# Fitting a helical minibinder to a DUF35 protein

The surface this binder covers is a patch of β-strands, rich in aromatic and other hydrophobic side chains and bordered by loops that carry more polar groups. It belongs to our target, a DUF35 domain-containing protein from Pseudomonadota. The binder is a helical miniprotein of 81 residues.

Target sequence: MSTEQPETLPVPPTRLRTPFFMEYPLGLFNGRFSREMRDNGRLMGMVCRHCGFSMLPPQAVCSVCHGENFEDPQWVEMGPEATVAGFMSFNMPFIDTNDLSVQSSAYPVGVLMVDSPGRNAGFLWHYIGETDLSKVHNGMRVRAVFRPEAERKGLMTDILYWEPVRDPATTQGD

Starting binder: MDEELLRALQEVLDGGGDIDAAVDLFFDFMGVRDPRERRRARRALRRTVRRHRRLRRRDPGITIFQLMLRMAPLVVMVLRS

Folding the sequences together gives this model.
Amino acid sequence: MSTEQPETLPVPPTRLRTPFFMEYPLGLFNGRFSREMRDNGRLMGMVCRHCGFSMLPPQAVCSVCHGENFEDPQWVEMGPEATVAGFMSFNMPFIDTNDLSVQSSAYPVGVLMVDSPGRNAGFLWHYIGETDLSKVHNGMRVRAVFRPEAERKGLMTDILYWEPVRDPATTQGD
Amino acid sequence: MDEELLRALQEVLDGGGDIDAAVDLFFDFMGVRDPRERRRARRALRRTVRRHRRLRRRDPGITIFQLMLRMAPLVVMVLRS
Repeated sequence: MSTEQPETLPVPPTRLRTPFFMEYPLGLFNGRFSREMRDNGRLMGMVCRHCGFSMLPPQAVCSVCHGENFEDPQWVEMGPEATVAGFMSFNMPFIDTNDLSVQSSAYPVGVLMVDSPGRNAGFLWHYIGETDLSKVHNGMRVRAVFRPEAERKGLMTDILYWEPVRDPATTQGD
Repeated sequence: MDEELLRALQEVLDGGGDIDAAVDLFFDFMGVRDPRERRRARRALRRTVRRHRRLRRRDPGITIFQLMLRMAPLVVMVLRS
């Protein structure tokens, strides 16, 4: 099935409509990040040994100071709470880089400042577990909701979404 | 508008497009409206975009998503330091 055109003027560049994905590479650093999510339901990031900057997902070269962290990486638990720093009103599905399967959700996607003992926050993009967009705002506190251990595969989708955290001082309680 | 940001970032990763326009869309996304704050973070964001463009030439696994992962902390660090 060929769509080769006759000798006419070239077709103008087409606007490619490429799906936009949340595509997290596995095993960026030995796969510990993935194993900790799968096995322990927690986020393990790195703190740069040179400048203290939080790195989530973990990486060997600091984005801020460019220092190398190959020797004796400083792994720390981050989260489970985060602060929303920005959010998108449309879906951006996850893609599994192993089999190219796609998981989508009705939830908005946010950039989340994940609590960290290092400098600044860890940063992840994930679903905010709220479908009423009028309730989603920057500065909002959220918490990771992990799948049960038996359902985890060591992927970012081991977290279903990040649910809003109620302020105990102003919440009805339950 | 969110799709516009993602496409602008894809274009600059592919070696075309306007880096400053893409950075401005990213500031809009992060809620950074103040021109002074934008000026303080712009250099770091431009460097990050250029670095990822260089990496992508060798590694097609470098995506707009990974670029955004690195851009967001730089905005926060510069503005909250």

Every structure and binding effect described here is predicted by computation, not measured. Each design mutates the parent, meaning the best binder so far, and is compared with it. Mutated residues always belong to the binder, and the residues they touch belong to the target.

## Design 1: M30Q, I64F, M77Q

In helix 2, Met30 grazes the target's Ala85, Val111 and Asn138. In helix 4, Ile64 rests on Phe20, and Met77 on Phe53 and Val64. With all three mutated, predicted affinity decreases sharply, and no reliable binding pose emerges. Putting polar glutamines beside hydrophobic surface may be costly, but the mutations cannot be judged separately.

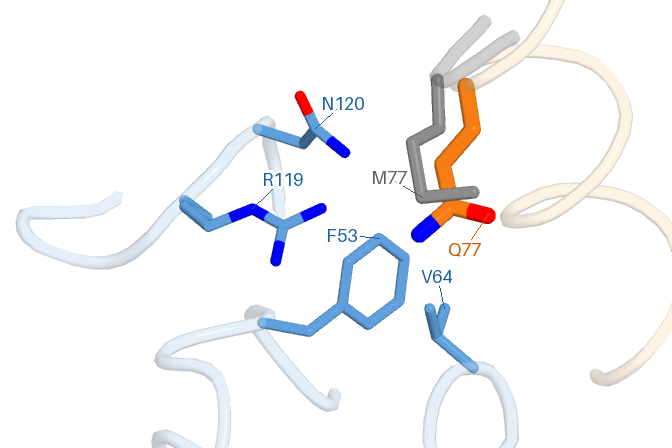
M77Q near the target's Phe53 and Val64, with the variant overlaid on the parent's pose and the old side chain gray, the new one orange and target residues blue. Each close-up shows one of several predicted models, with close polar atoms joined by dashes; only those that persist from model to model count as bonds in the text.

## Design 2: M68Y

Met68, in helix 4, lies against the target's Trp125. Tyrosine brings a large decrease in predicted affinity and leaves the complex without a trustworthy pose. A rigid ring probably cannot fit where flexible methionine does.

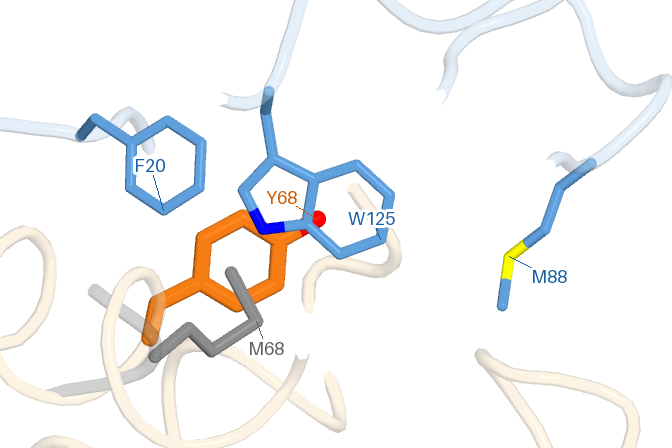
M68Y with the target's Phe20, Met88 and Trp125.

## Design 3: D2E

Asp2, at the start of helix 1, touches the target's Met88 and hydrogen-bonds to Ser89, including its backbone. Lengthening it to glutamate leaves predicted affinity about the same. Glu2 keeps those bonds and also packs against Ser89 and Phe90, so either acid seems to serve. The parent keeps Asp2.

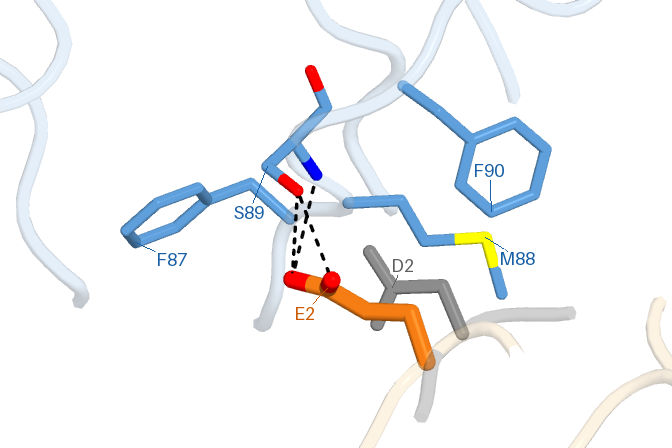
D2E beside the target's Met88, Ser89 and Phe90.

## Design 4: L69F

Leu69, in helix 4, only brushes the target's Tyr24, Phe123 and Trp125. With phenylalanine here, predicted affinity decreases. The ring does settle against those aromatics, but the binder shifts, gaining contacts with Phe90 and Val111 while losing others with Phe20 and Glu23. Better local packing may come at the expense of the overall fit.

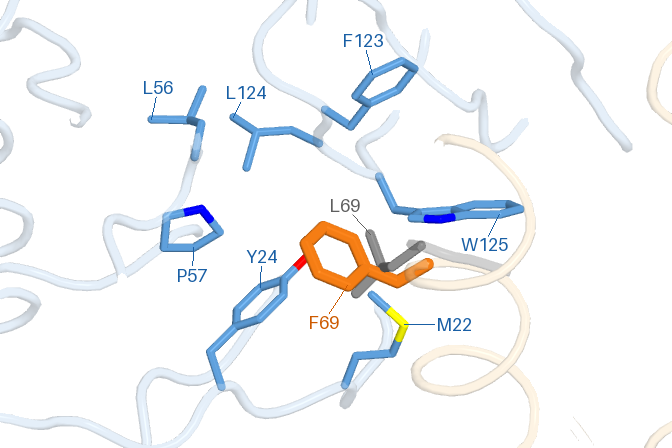
L69F among the target's Tyr24, Phe123 and Trp125.

## Design 5: Q66E, V76H, M77R

All three sites are in helix 4. Gln66 skims the target's Glu23 and Pro25, Val76 sits on Met113 and Phe123, and Met77 covers Phe53 and Val64. Predicted affinity increases, and this design becomes the parent.

Glu66 has no lasting target contact, His76 keeps valine's partners and adds Asn120, and Arg77 keeps methionine's. The pose shifts, bringing the binder's Met30 onto Ala85 and its Leu69 onto Phe123 and Leu124, while contacts with Phe20 and between the binder's Phe29 and Trp125 are lost. Histidine may suit this border between hydrophobic strand and polar loop, though no single mutation can be credited.

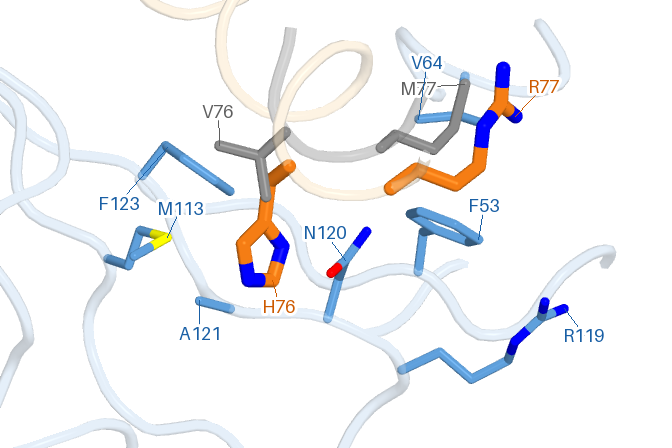
V76H and M77R with the target's Phe53, Val64, Met113, Asn120 and Phe123.

## Design 6: F29Y, A72P, L74F

Phe29, in helix 2, lies across the target's Gly86, Phe87, Met88 and Val111. In helix 4, Ala72 meets Phe123 and Leu74 lightly touches Val64. The combination decreases predicted affinity steeply, and no dependable pose is found. Proline could disturb the helix, or the larger side chains could crowd the interface; this design cannot tell us which.

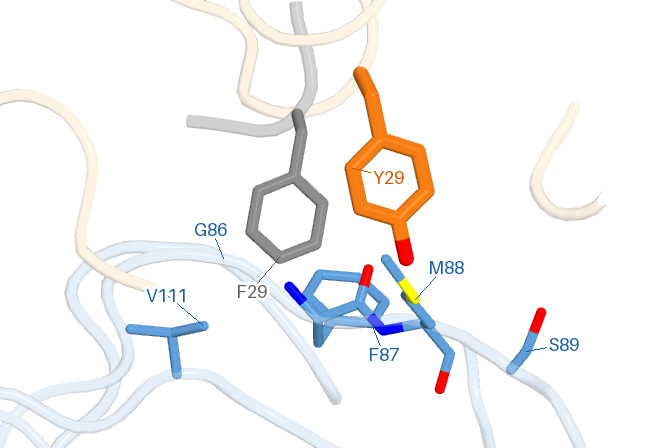
F29Y, overlaid on the parent's pose, near the target's Gly86, Phe87, Met88 and Val111.

## Design 7: M30W

The binder's Met30 now rests on the target's Ala85. Swapping in tryptophan causes a large decrease in predicted affinity, with no convincing pose. The broad indole is probably too bulky for this spot on the strand.

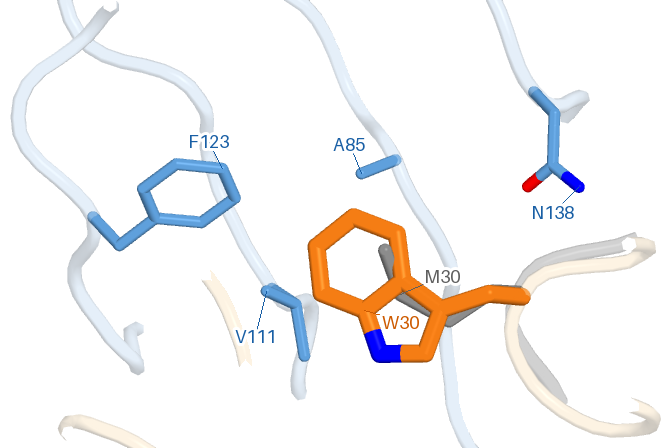
M30W with the target's Ala85, Val111, Phe123 and Asn138.

## Design 8: R77H

Arg77, near the end of helix 4, leans on the target's Phe53 and Val64. Predicted affinity increases with histidine, which is carried forward. His77 itself only grazes Arg119 and Asn120, but the backbone of the binder's Pro73 gains a hydrogen bond to Asn120. A shorter, mostly neutral side chain may let the helix settle nearer this loop, with less repulsion from Arg119.

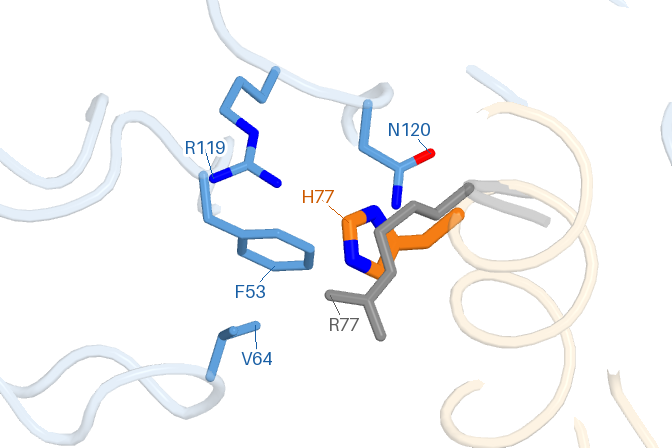
R77H near the target's Phe53, Val64, Arg119 and Asn120.

## Design 9: P60S

Pro60 sits in a binder loop and makes no persistent contact with the target. On changing it to serine, predicted affinity decreases greatly. Ser60 also stays clear of the target, and the binder's Leu6 and Phe65 even gain contacts with Phe90 and Met92, respectively. The contacts do not explain the result; proline may stiffen the loop leading into helix 4.

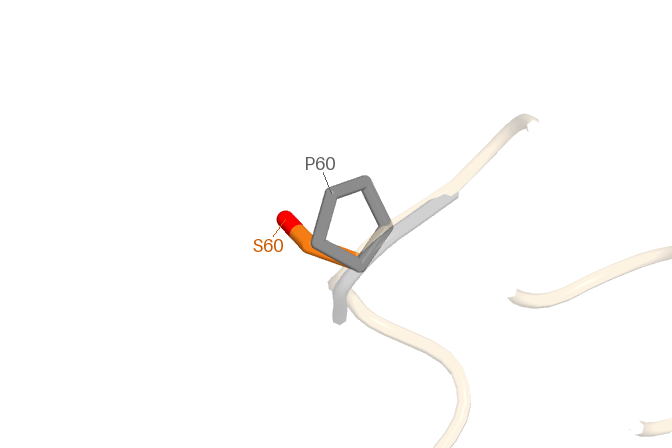
P60S, with the parent overlaid on the new pose and no target residue close enough to draw.

## Design 10: R70M

Arg70, in helix 4, makes only glancing contact with the target's Gln59. Methionine produces a steep decrease in predicted affinity. Met70 just brushes Ser63 instead, too small a change in contacts to account for the loss. Arginine's charge or polarity may matter here.

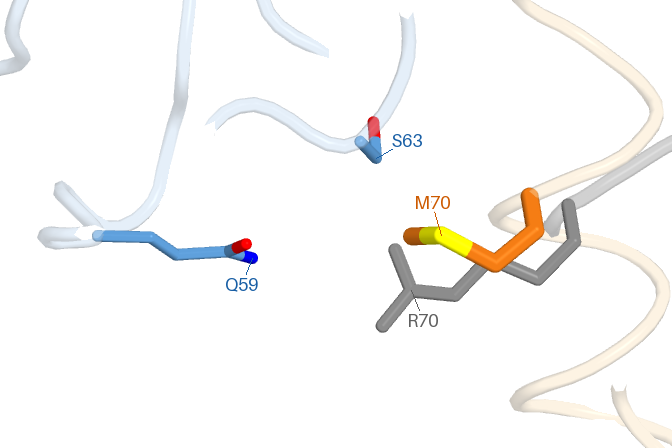
R70M with the target's Gln59 and Ser63.

## Design 11: P73K

Pro73, within helix 4, presses on the target's Phe123 and hydrogen-bonds through its backbone to Asn120. Lysine gives a large increase in predicted affinity, making this the new parent.

Lys73 keeps the Phe123 contact and forms a hydrogen bond to Ser63 in place of the one to Asn120, while the binder's Leu69 gains Val111. Lysine's hydrocarbon stem can cover a ring while its amine reaches a polar loop. Removing proline probably also steadies the helix.

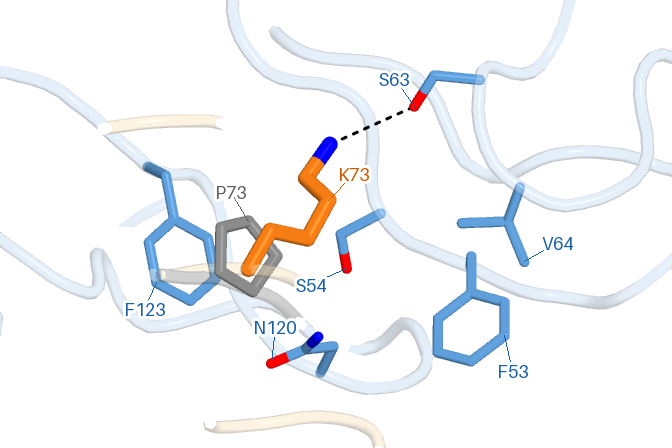
P73K with the target's Phe53, Ser63, Asn120 and Phe123.

## Design 12: F29Y

Phe29 still covers the target's Gly86, Phe87, Met88 and Val111, and its backbone now hydrogen-bonds to Asn138. Adding just a hydroxyl decreases predicted affinity by a wide margin.

Tyr29 bonds to the backbone of Phe87, and the binder's Met68 picks up Met88. However, the ring leaves Val111, and the neighboring Met30 loses its backbone bond to Asn138. The new hydrogen bond apparently cannot pay for a polar group in this hydrophobic site.

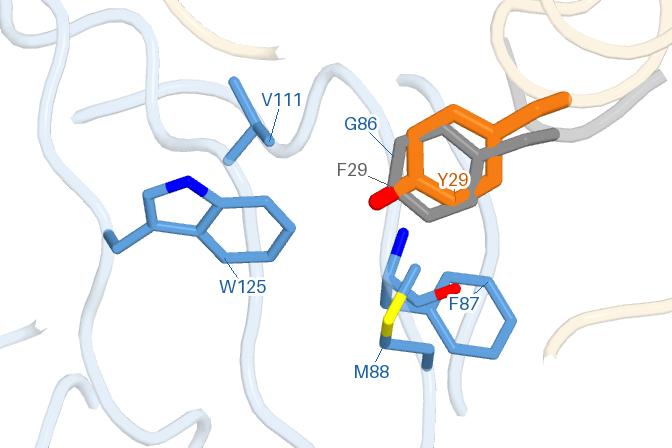
F29Y against the target's Gly86, Phe87, Met88, Val111 and Trp125.

## Design 13: F65Y

Phe65, in helix 4, touches the target's Pro19, Phe90 and Trp125, with a backbone hydrogen bond to Trp125. Predicted affinity holds roughly steady with tyrosine, so the parent stays. Tyr65 keeps both interactions with Trp125 and trades Pro19 and Phe90 for Met92, while the binder's Asp2 gains a bond to Ser89. This site seems to have room for a hydroxyl.

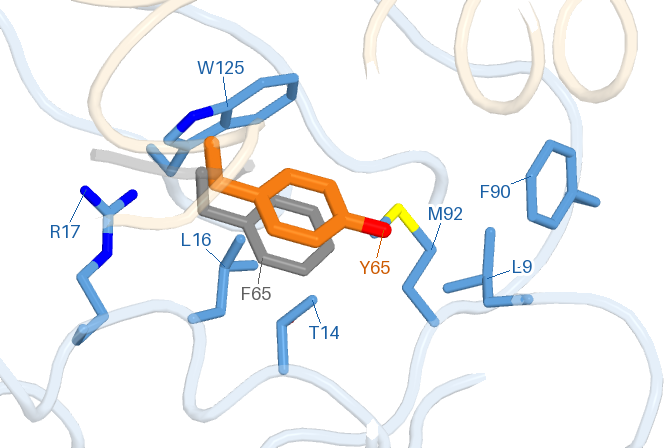
F65Y near the target's Phe90, Met92 and Trp125.

## Design 14: L6Q, F29Y, F65M

Leu6, in helix 1, shares the target's Met88 with Phe29, which also spans Gly86, Phe87 and Val111. Phe65 meets Pro19, Phe90 and Trp125. Mutating all three, predicted affinity decreases drastically and the pose becomes uncertain. F29Y is already damaging alone in this parent, so we learn little about the other two mutations.

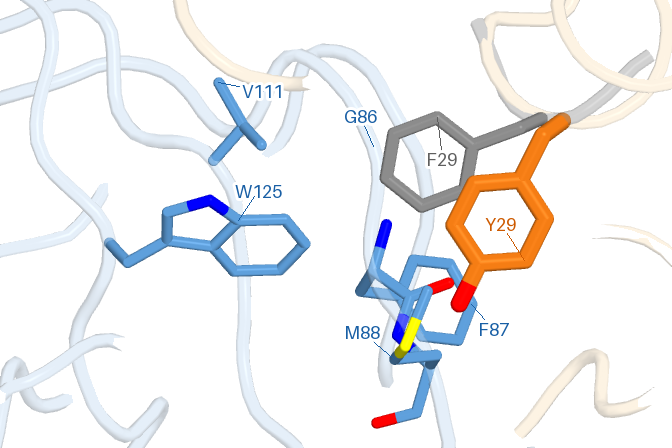
F29Y, overlaid on the parent's pose, with the target's Gly86, Phe87, Met88, Val111 and Trp125.

## Design 15: A72P

Ala72 puts its methyl group against the target's Phe123. With proline, there is a large decrease in predicted affinity. Pro72 holds no lasting target contact and the binder shifts, costing Met30 its bond to Asn138 and Phe65 its contacts with Pro19 and Phe90. Proline lacks the backbone NH that a helix needs and probably distorts helix 4.

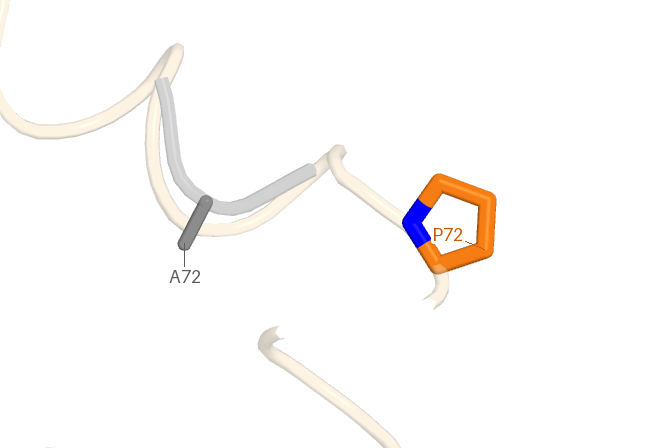
A72P, with the parent overlaid on the new pose and no target residue near enough to show.

## Design 16: L69P

Leu69 now nestles among the target's Val111, Phe123, Leu124 and Trp125. Predicted affinity decreases heavily when it becomes proline. Pro69 reaches only Phe123 and Trp125, and the target's Phe90 loses the binder's Phe65, meeting its Asp2 and Glu3 instead. Shorter reach and a strained helix are both plausible causes.

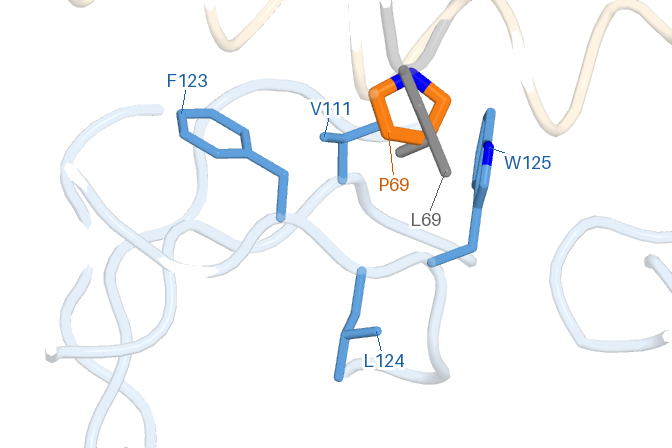
L69P with the target's Val111, Phe123, Leu124 and Trp125.

## Design 17: F65I

Here isoleucine replaces the Phe65 ring that contacts the target's Pro19, Phe90 and Trp125. The result is a decrease in predicted affinity. Ile65 still touches Trp125, but loses the backbone hydrogen bond to it and exchanges Pro19 and Phe90 for Phe20 and Met22. Since tyrosine is tolerated, a flat ring probably fits better than a branched aliphatic group.

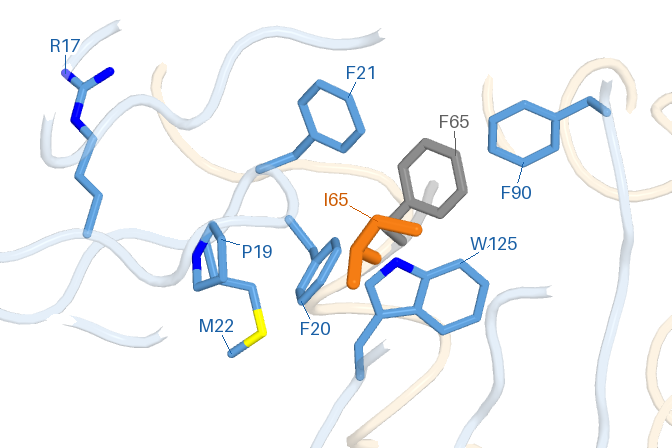
F65I among the target's Pro19, Phe20, Met22, Phe90 and Trp125.

## The best design

Design 11 is the best overall, with a confidently modelled interface and much higher predicted affinity than the starting binder. It carries Q66E, P73K, V76H and M77H, the last reached by way of arginine.

Final binder: MDEELLRALQEVLDGGGDIDAAVDLFFDFMGVRDPRERRRARRALRRTVRRHRRLRRRDPGITIFELMLRMAKLVHHVLRS

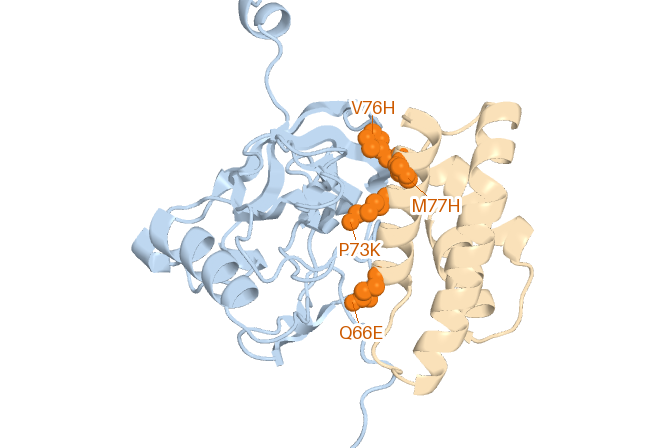
The whole final complex, with the target pale blue, the binder pale orange and side chains that differ from the start as orange spheres.

## What this target wants

The predictions favor closely fitted hydrophobic side chains over the target's strands. That means the binder's Phe29 across Gly86, Phe87, Met88 and Val111, and its Met30 on Ala85, both with backbone bonds to Asn138. From helix 4, Met68 meets Trp125, Leu69 spans Val111, Phe123, Leu124 and Trp125, and little Ala72 sits on Phe123. Binder position 65 does best with an aromatic ring, phenylalanine or tyrosine, beside Trp125.

Toward the loops, they favor side chains that can both pack and hydrogen-bond. The binder's Lys73 links Phe123 with Ser63, His76 links Met113 and Phe123 with Asn120, and His77 rests on Phe53 in the final model. In helix 1, Leu6 covers Met88, and either acid at position 2 reaches Ser89.

They disfavor large aromatics at binder positions 30, 68 and 69, a hydroxyl at 29, isoleucine at 65, and proline at 69, 72 or 73. They also favor keeping the binder's Pro60 and Arg70, even though these make little or no contact with the target.